# A helical minibinder on an HTH luxR-type protein

The starting design is a 93-residue helical minibinder that lies against its target mainly through helices 2 and 3, with some contact from the end of helix 4. The target is an HTH luxR-type domain-containing protein from Haloferacales, possibly just one domain of it.

Target sequence: MPKKADVEPSFSEAELEVIRYLIEHPEMSYKEIAEERGVARGTVNNAVARIRDKTRVSFATLLESPHTAEVAKEIEEDDLDELISRLKQARGGN

Starting design: MSEKELKKELKEIFKEIKELAKEIKKTKDEEEKKKLERELDKKLVKFFYKLIEMEDLKEMIKLMKELKELSNEPTELGKYVRNRLKRIFKLEQ

The structures are predictions, and every change in binding is judged by a computational model, with nothing measured. All mutations are in the binder, and each mutant is built from the running best and compared with it.

## Helices 2 and 3 and the loop between them

What happens when glutamate 53 goes to serine and lysine 65 to arginine?

The modelled interaction gets weaker, and the mutant has no reliable placement. In helix 2, Glu53 rests on target Leu83 and forms a salt bridge with target Arg86, which short, neutral serine cannot do. Lys65, in helix 3, only grazes target Ile23. Neither mutation is tested alone.

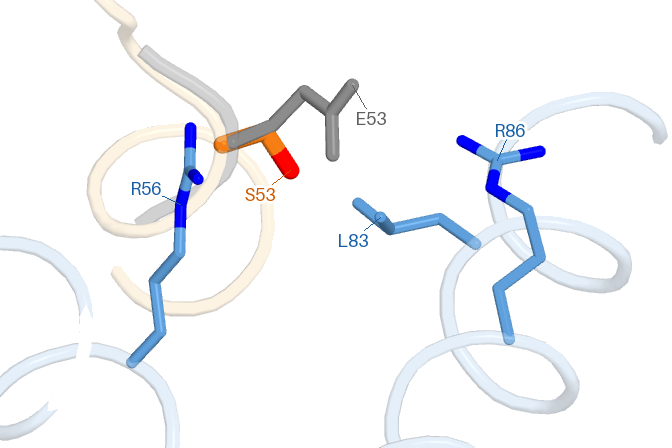
Glutamate 53 to serine, overlaid on the earlier pose near target Arg56, Leu83 and Arg86, with the old side chain gray, the new one orange and target residues blue. Here and below, any dashes link polar atoms that lie close in one sampled model; the text follows the consensus of the predictions, so the two can differ.

How about lysine 46 to valine, lysine 50 to arginine, leucine 57 to tyrosine and phenylalanine 89 to isoleucine?

This mutant gives a weaker modelled interaction and an uncertain pose. Valine cannot keep the salt bridge from Lys46 to target Glu77, though arginine preserves the charge at 50. Tyrosine may crowd the site Leu57 fills among target Leu22, Val48, Ile51 and Arg52, and isoleucine offers target Leu62 and Leu63 less surface than Phe89 does.

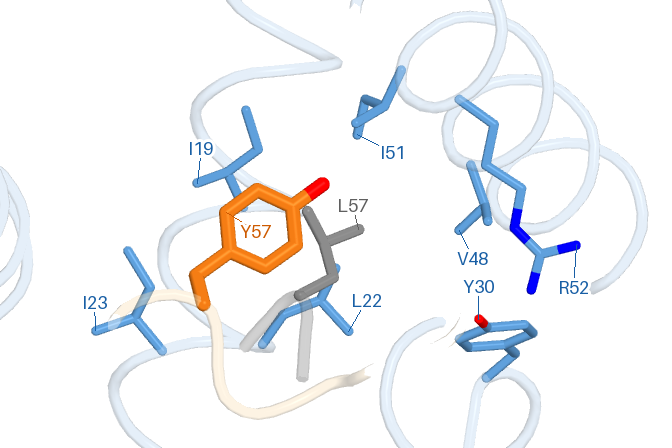
Leucine 57 to tyrosine among target Leu22, Val48, Ile51 and Arg52.

What follows from arginine 38 to lysine, aspartate 41 to histidine, isoleucine 52 to glutamine and isoleucine 61 to tyrosine?

The modelled interaction weakens, with no dependable pose. Arg38 and Asp41 lie against target Val71, Ile52 against target Arg56, Phe59 and Leu87, and Ile61 against target Leu22. A polar amide at 52 plausibly suits its largely greasy surroundings poorly, but any of the four could contribute.

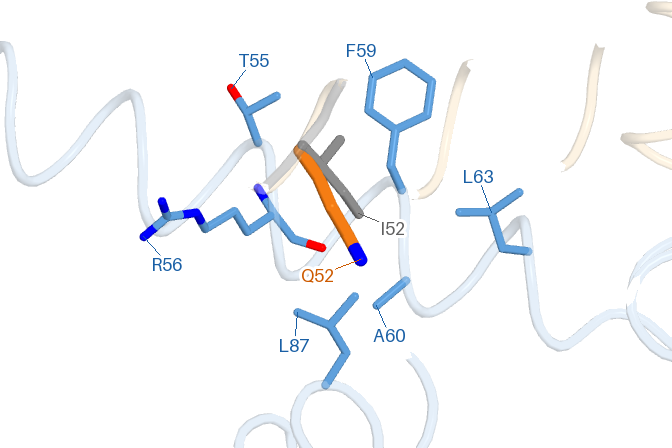
Isoleucine 52 to glutamine, overlaid on the earlier pose beside target Arg56, Phe59 and Leu87.

And methionine 54 to alanine with lysine 58 to arginine?

The result is a weaker modelled interaction, and the binder cannot be placed with confidence. Met54, in the loop, hydrogen-bonds to target Arg56 through its backbone, as alanine also could. Lys58 lies along target Leu22 and Tyr30 and bonds to the backbone of target Pro26 and Met28, an arrangement that arginine's broader tip may not reproduce.

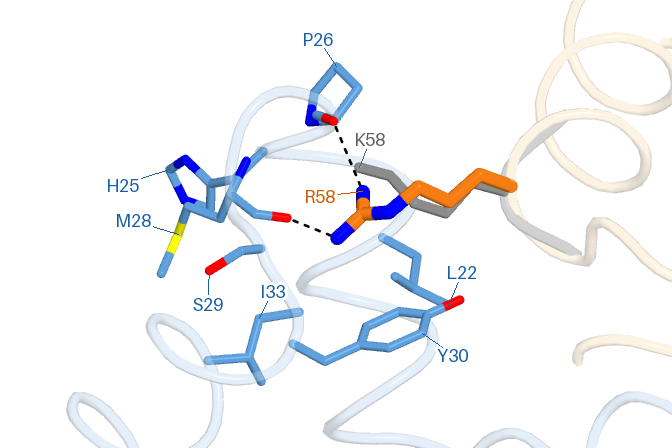
Lysine 58 to arginine near target Leu22, Pro26, Met28 and Tyr30.

## The patches around target Leu22 and Val71

What do leucine 57 to lysine and isoleucine 61 to threonine do?

They weaken the modelled interaction and leave the pose unresolved. Both original helix 3 side chains press on target Leu22. Introducing a charge and a hydroxyl, the charge close to target Arg52, probably spoils this nonpolar fit.

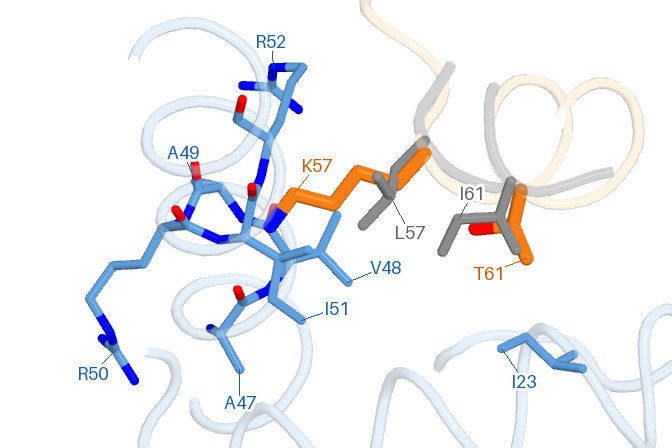
Leucine 57 to lysine and isoleucine 61 to threonine, overlaid on the earlier pose near target Ile23, Val48, Ile51 and Arg52.

How does the binder take aspartate 41 to valine with phenylalanine 48 to lysine?

Its modelled interaction gets weaker, and no trustworthy pose emerges. Valine seems a reasonable neighbour for target Val71, which Asp41 touches. The likelier cost is trading the Phe48 ring, which covers target Phe59 and Leu63, for a flexible, charged chain.

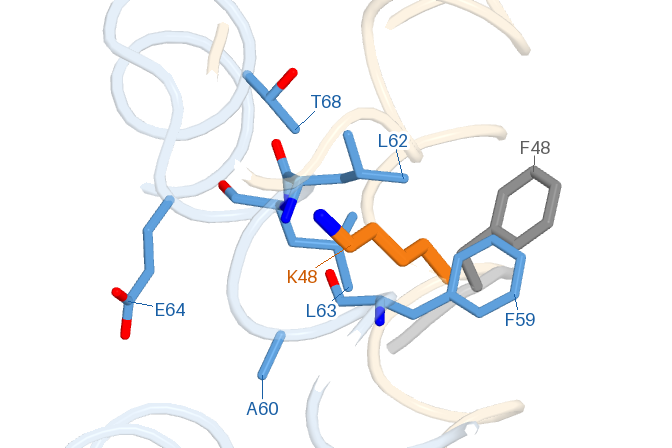
Phenylalanine 48 to lysine, overlaid on the earlier pose by target Phe59, Leu62 and Leu63.

What if arginine 38 goes to asparagine and leucine 57 to tyrosine?

Here the modelled interaction is weaker, with the placement in doubt. Asparagine cannot form the salt bridge Arg38 makes with target Glu74, and tyrosine may again be too bulky for the Leu57 site. The starting design remains the running best.

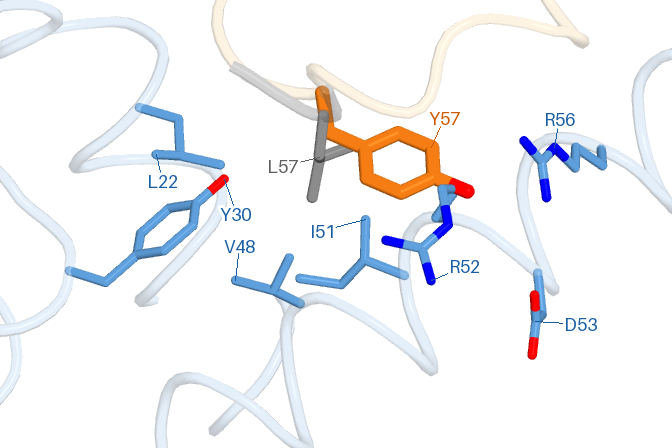
Leucine 57 to tyrosine, overlaid on the earlier pose among target Leu22, Val48, Ile51 and Arg52.

## Helix 4 and its partners in helices 2 and 3

What comes of glutamate 53 to glutamine and tyrosine 80 to tryptophan?

The modelled interaction gets much stronger, and this mutant becomes the running best. Tyr80, in helix 4, has no consistent contact, whereas the larger Trp80 reaches target Leu62. Gln53 gives up the salt bridge to target Arg86 and only brushes target Arg56.

The pose also shifts: binder Met64 meets target Thr55 and binder Leu85 meets target Phe59, while binder Tyr49 leaves target Leu80 and Ile84. The new tryptophan contact is a plausible cause of the gain, though the mutations arrive together.

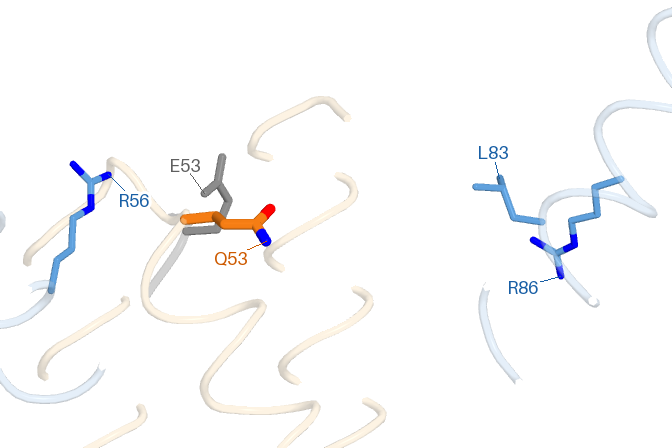
Glutamate 53 to glutamine near target Arg56, Leu83 and Arg86.

What about glutamine 53 back to glutamate, with isoleucine 88 to threonine?

The pair strengthens the modelled interaction and is carried forward. Glu53 recovers its salt bridge with target Arg86 and its backbone hydrogen bond to target Arg56. Ile88, which in the shifted pose lies on target Pro9, Phe11 and Phe59, gives way to a threonine that hydrogen-bonds to target Glu8. Either polar gain may help, and evidently the earlier improvement can persist without Gln53.

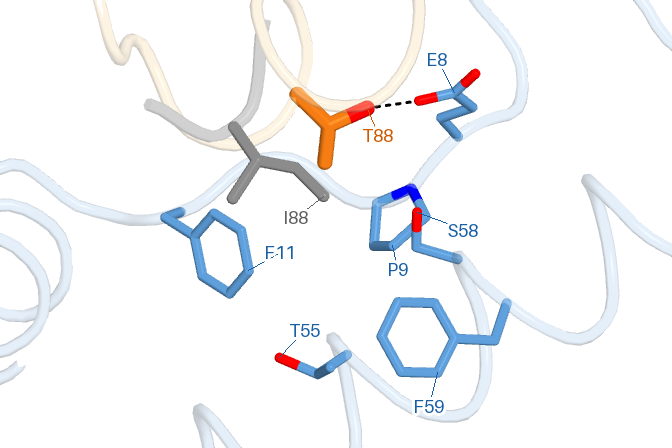
Isoleucine 88 to threonine near target Glu8, Pro9, Phe11 and Phe59.

How do tyrosine 49 to lysine and tryptophan 80 to tyrosine fare?

The modelled interaction becomes far weaker, and no convincing pose remains. Tyr49 lies across target Leu63, Leu83 and Leu87, an unwelcoming surface for a charge. Trp80 by now spans target Leu62, Ser65 and His67, which the smaller tyrosine probably cannot cover.

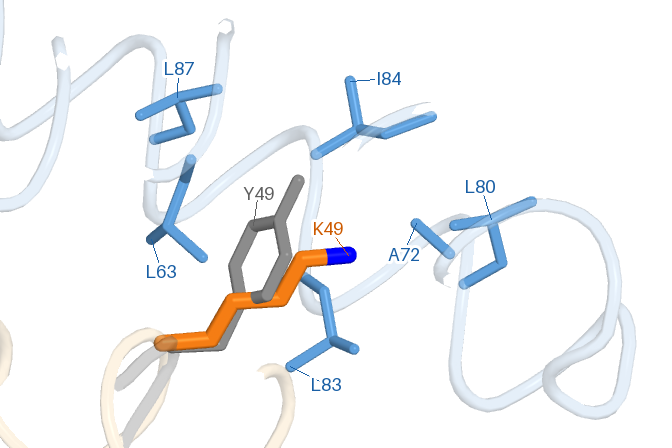
Tyrosine 49 to lysine, overlaid on the earlier pose by target Leu63, Leu83 and Leu87.

What is the effect of arginine 38 to leucine, aspartate 41 to glutamate, leucine 57 to methionine and arginine 84 to methionine?

Together they weaken the modelled interaction. Leu38 settles against target Glu74, Glu41 adds a hydrogen bond to target His67, and Met57 trades target Leu22 for Thr55. Met84 touches target Phe59 but loses the salt bridge from Arg84 to target Glu8, and binder Thr88 also lets go of that glutamate. The losses may outweigh the new contacts.

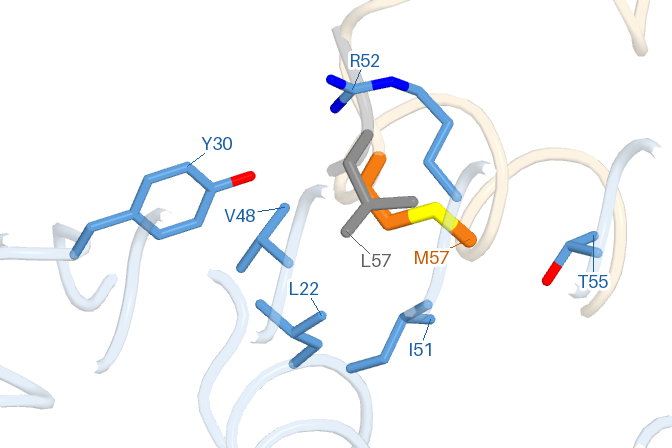
Leucine 57 to methionine among target Leu22, Val48, Ile51, Arg52 and Thr55.

## Around target Leu63, His67 and Ile23

What happens with phenylalanine 48 to tyrosine and leucine 77 to isoleucine?

The modelled interaction weakens sharply. Tyr48 keeps target Phe59 and Leu63 but loses Leu62, while Ile77, in helix 4, touches target His67 and Val71 just as leucine does. Binder Met60 also leaves target Phe59. An added hydroxyl may disturb this hydrophobic cluster, although branching at 77 could matter too.

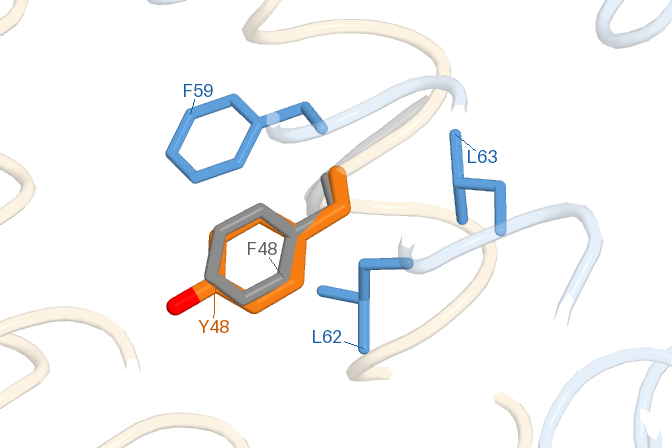
Phenylalanine 48 to tyrosine beside target Phe59, Leu62 and Leu63.

And tyrosine 49 to phenylalanine with lysine 65 to glutamate?

This pair leaves the modelled interaction much weaker. Phe49 touches the same three target leucines as tyrosine. Glu65 stays against target Ile23 but loses the hydrogen bond Lys65 now makes to its backbone, and binder Lys42 and Lys46 slip off target Ile75. These changes do not clearly explain so large a drop.

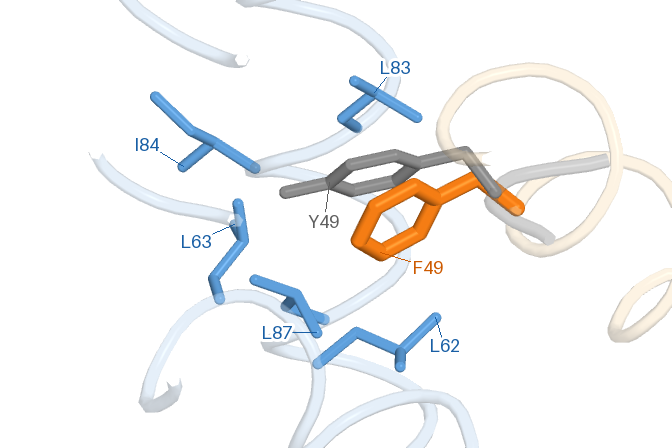
Tyrosine 49 to phenylalanine against target Leu63, Leu83 and Leu87.

What do lysine 65 to histidine, lysine 68 to tyrosine, leucine 77 to phenylalanine and arginine 84 to glutamine bring?

A stronger modelled interaction results, making this the running best. Phe77 adds target Thr68 to the His67 and Val71 that leucine touches, and binder Phe89 gains target Phe59. Position 68 of the binder makes no lasting contact with either side chain.

His65 rests on target Ile23 without the hydrogen bond, and Gln84 drops the salt bridge to target Glu8 and merely skims target Leu62, so neither polar link seems essential. Broader aromatic packing may explain the gain, but no mutation is isolated.

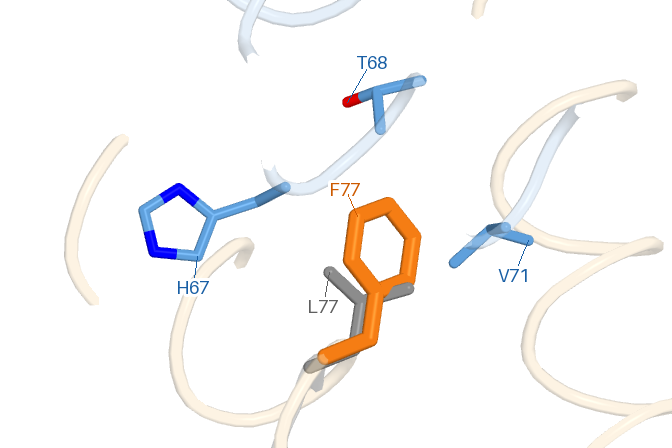
Leucine 77 to phenylalanine against target His67, Thr68 and Val71.

How does phenylalanine 48 to isoleucine with isoleucine 61 to glutamate turn out?

The modelled interaction gets far weaker. Like tyrosine before it, Ile48 loses target Leu62. Glu61 keeps target Leu22 and hydrogen-bonds to target Thr55, but gives up target Ile23. One hydrogen bond probably cannot repay placing a charge among nonpolar side chains.

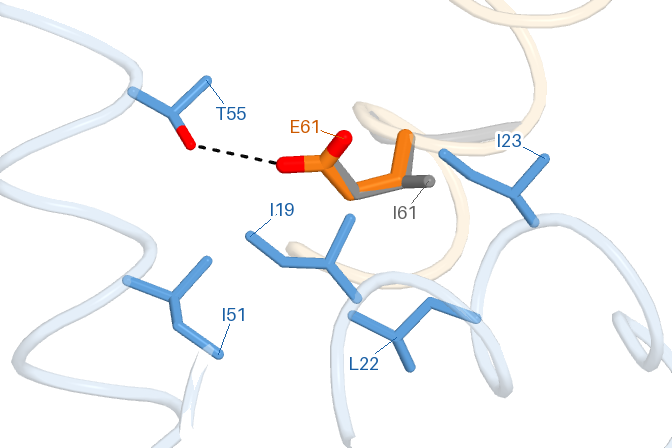
Isoleucine 61 to glutamate near target Leu22, Ile23 and Thr55.

What about leucine 57 to lysine with phenylalanine 77 to threonine?

They greatly weaken the modelled interaction, and the pose becomes unreliable. Lysine brings a charge to the mostly hydrophobic Leu57 site, and threonine is likely too small to replace the ring lying across target His67, Thr68 and Val71.

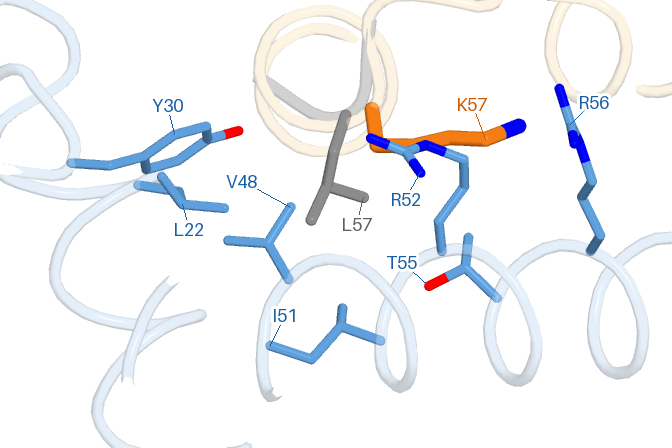
Leucine 57 to lysine, overlaid on the earlier pose among target Leu22, Val48, Ile51 and Arg52.

## The whole interface

The best design overall carries His65, Tyr68, Phe77, Trp80, Gln84 and Thr88. Its modelled interaction is far stronger than the starting design's, and its interface is predicted with confidence.

Final design: MSEKELKKELKEIFKEIKELAKEIKKTKDEEEKKKLERELDKKLVKFFYKLIEMEDLKEMIKLMHELYELSNEPTEFGKWVRNQLKRTFKLEQ

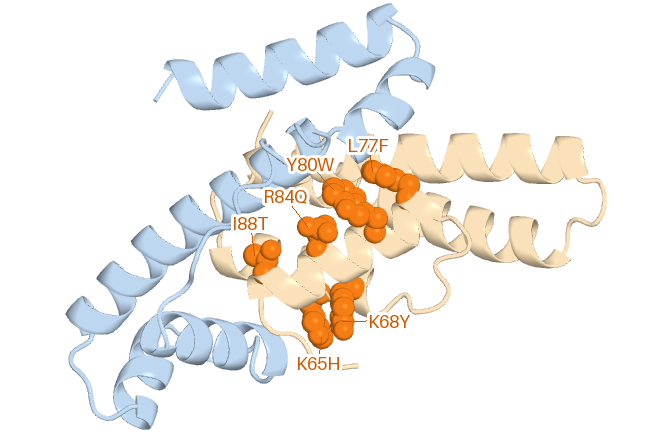
The final complex, with the target pale blue, the binder pale orange and side chains that differ from the start shown as orange spheres.

The predictions favor a broad hydrophobic core. Binder Phe48 covers target Phe59, Leu62 and Leu63, flanked by Tyr49 on the target's leucines and Ile52 on its Phe59. Aliphatic Leu57 and Ile61 fit around target Leu22. In helix 4, large aromatics are favored, with Trp80 at target Leu62 and His67 and Phe77 at target Thr68 and Val71.

Around this core, the favored designs keep the binder's backbone hydrogen bonds to target Arg52 and Arg56, Lys58 reaching the target's Pro26 and Met28 backbone, and Glu53 near target Arg86. Since mutations always come in groups, each preference is an inference. With that caveat, the predictions argue against charges at binder positions 48, 49, 57 and 61, against shrinking the rings at 77 and 80, and against assuming that a similar side chain can stand in for Phe48 or Leu57.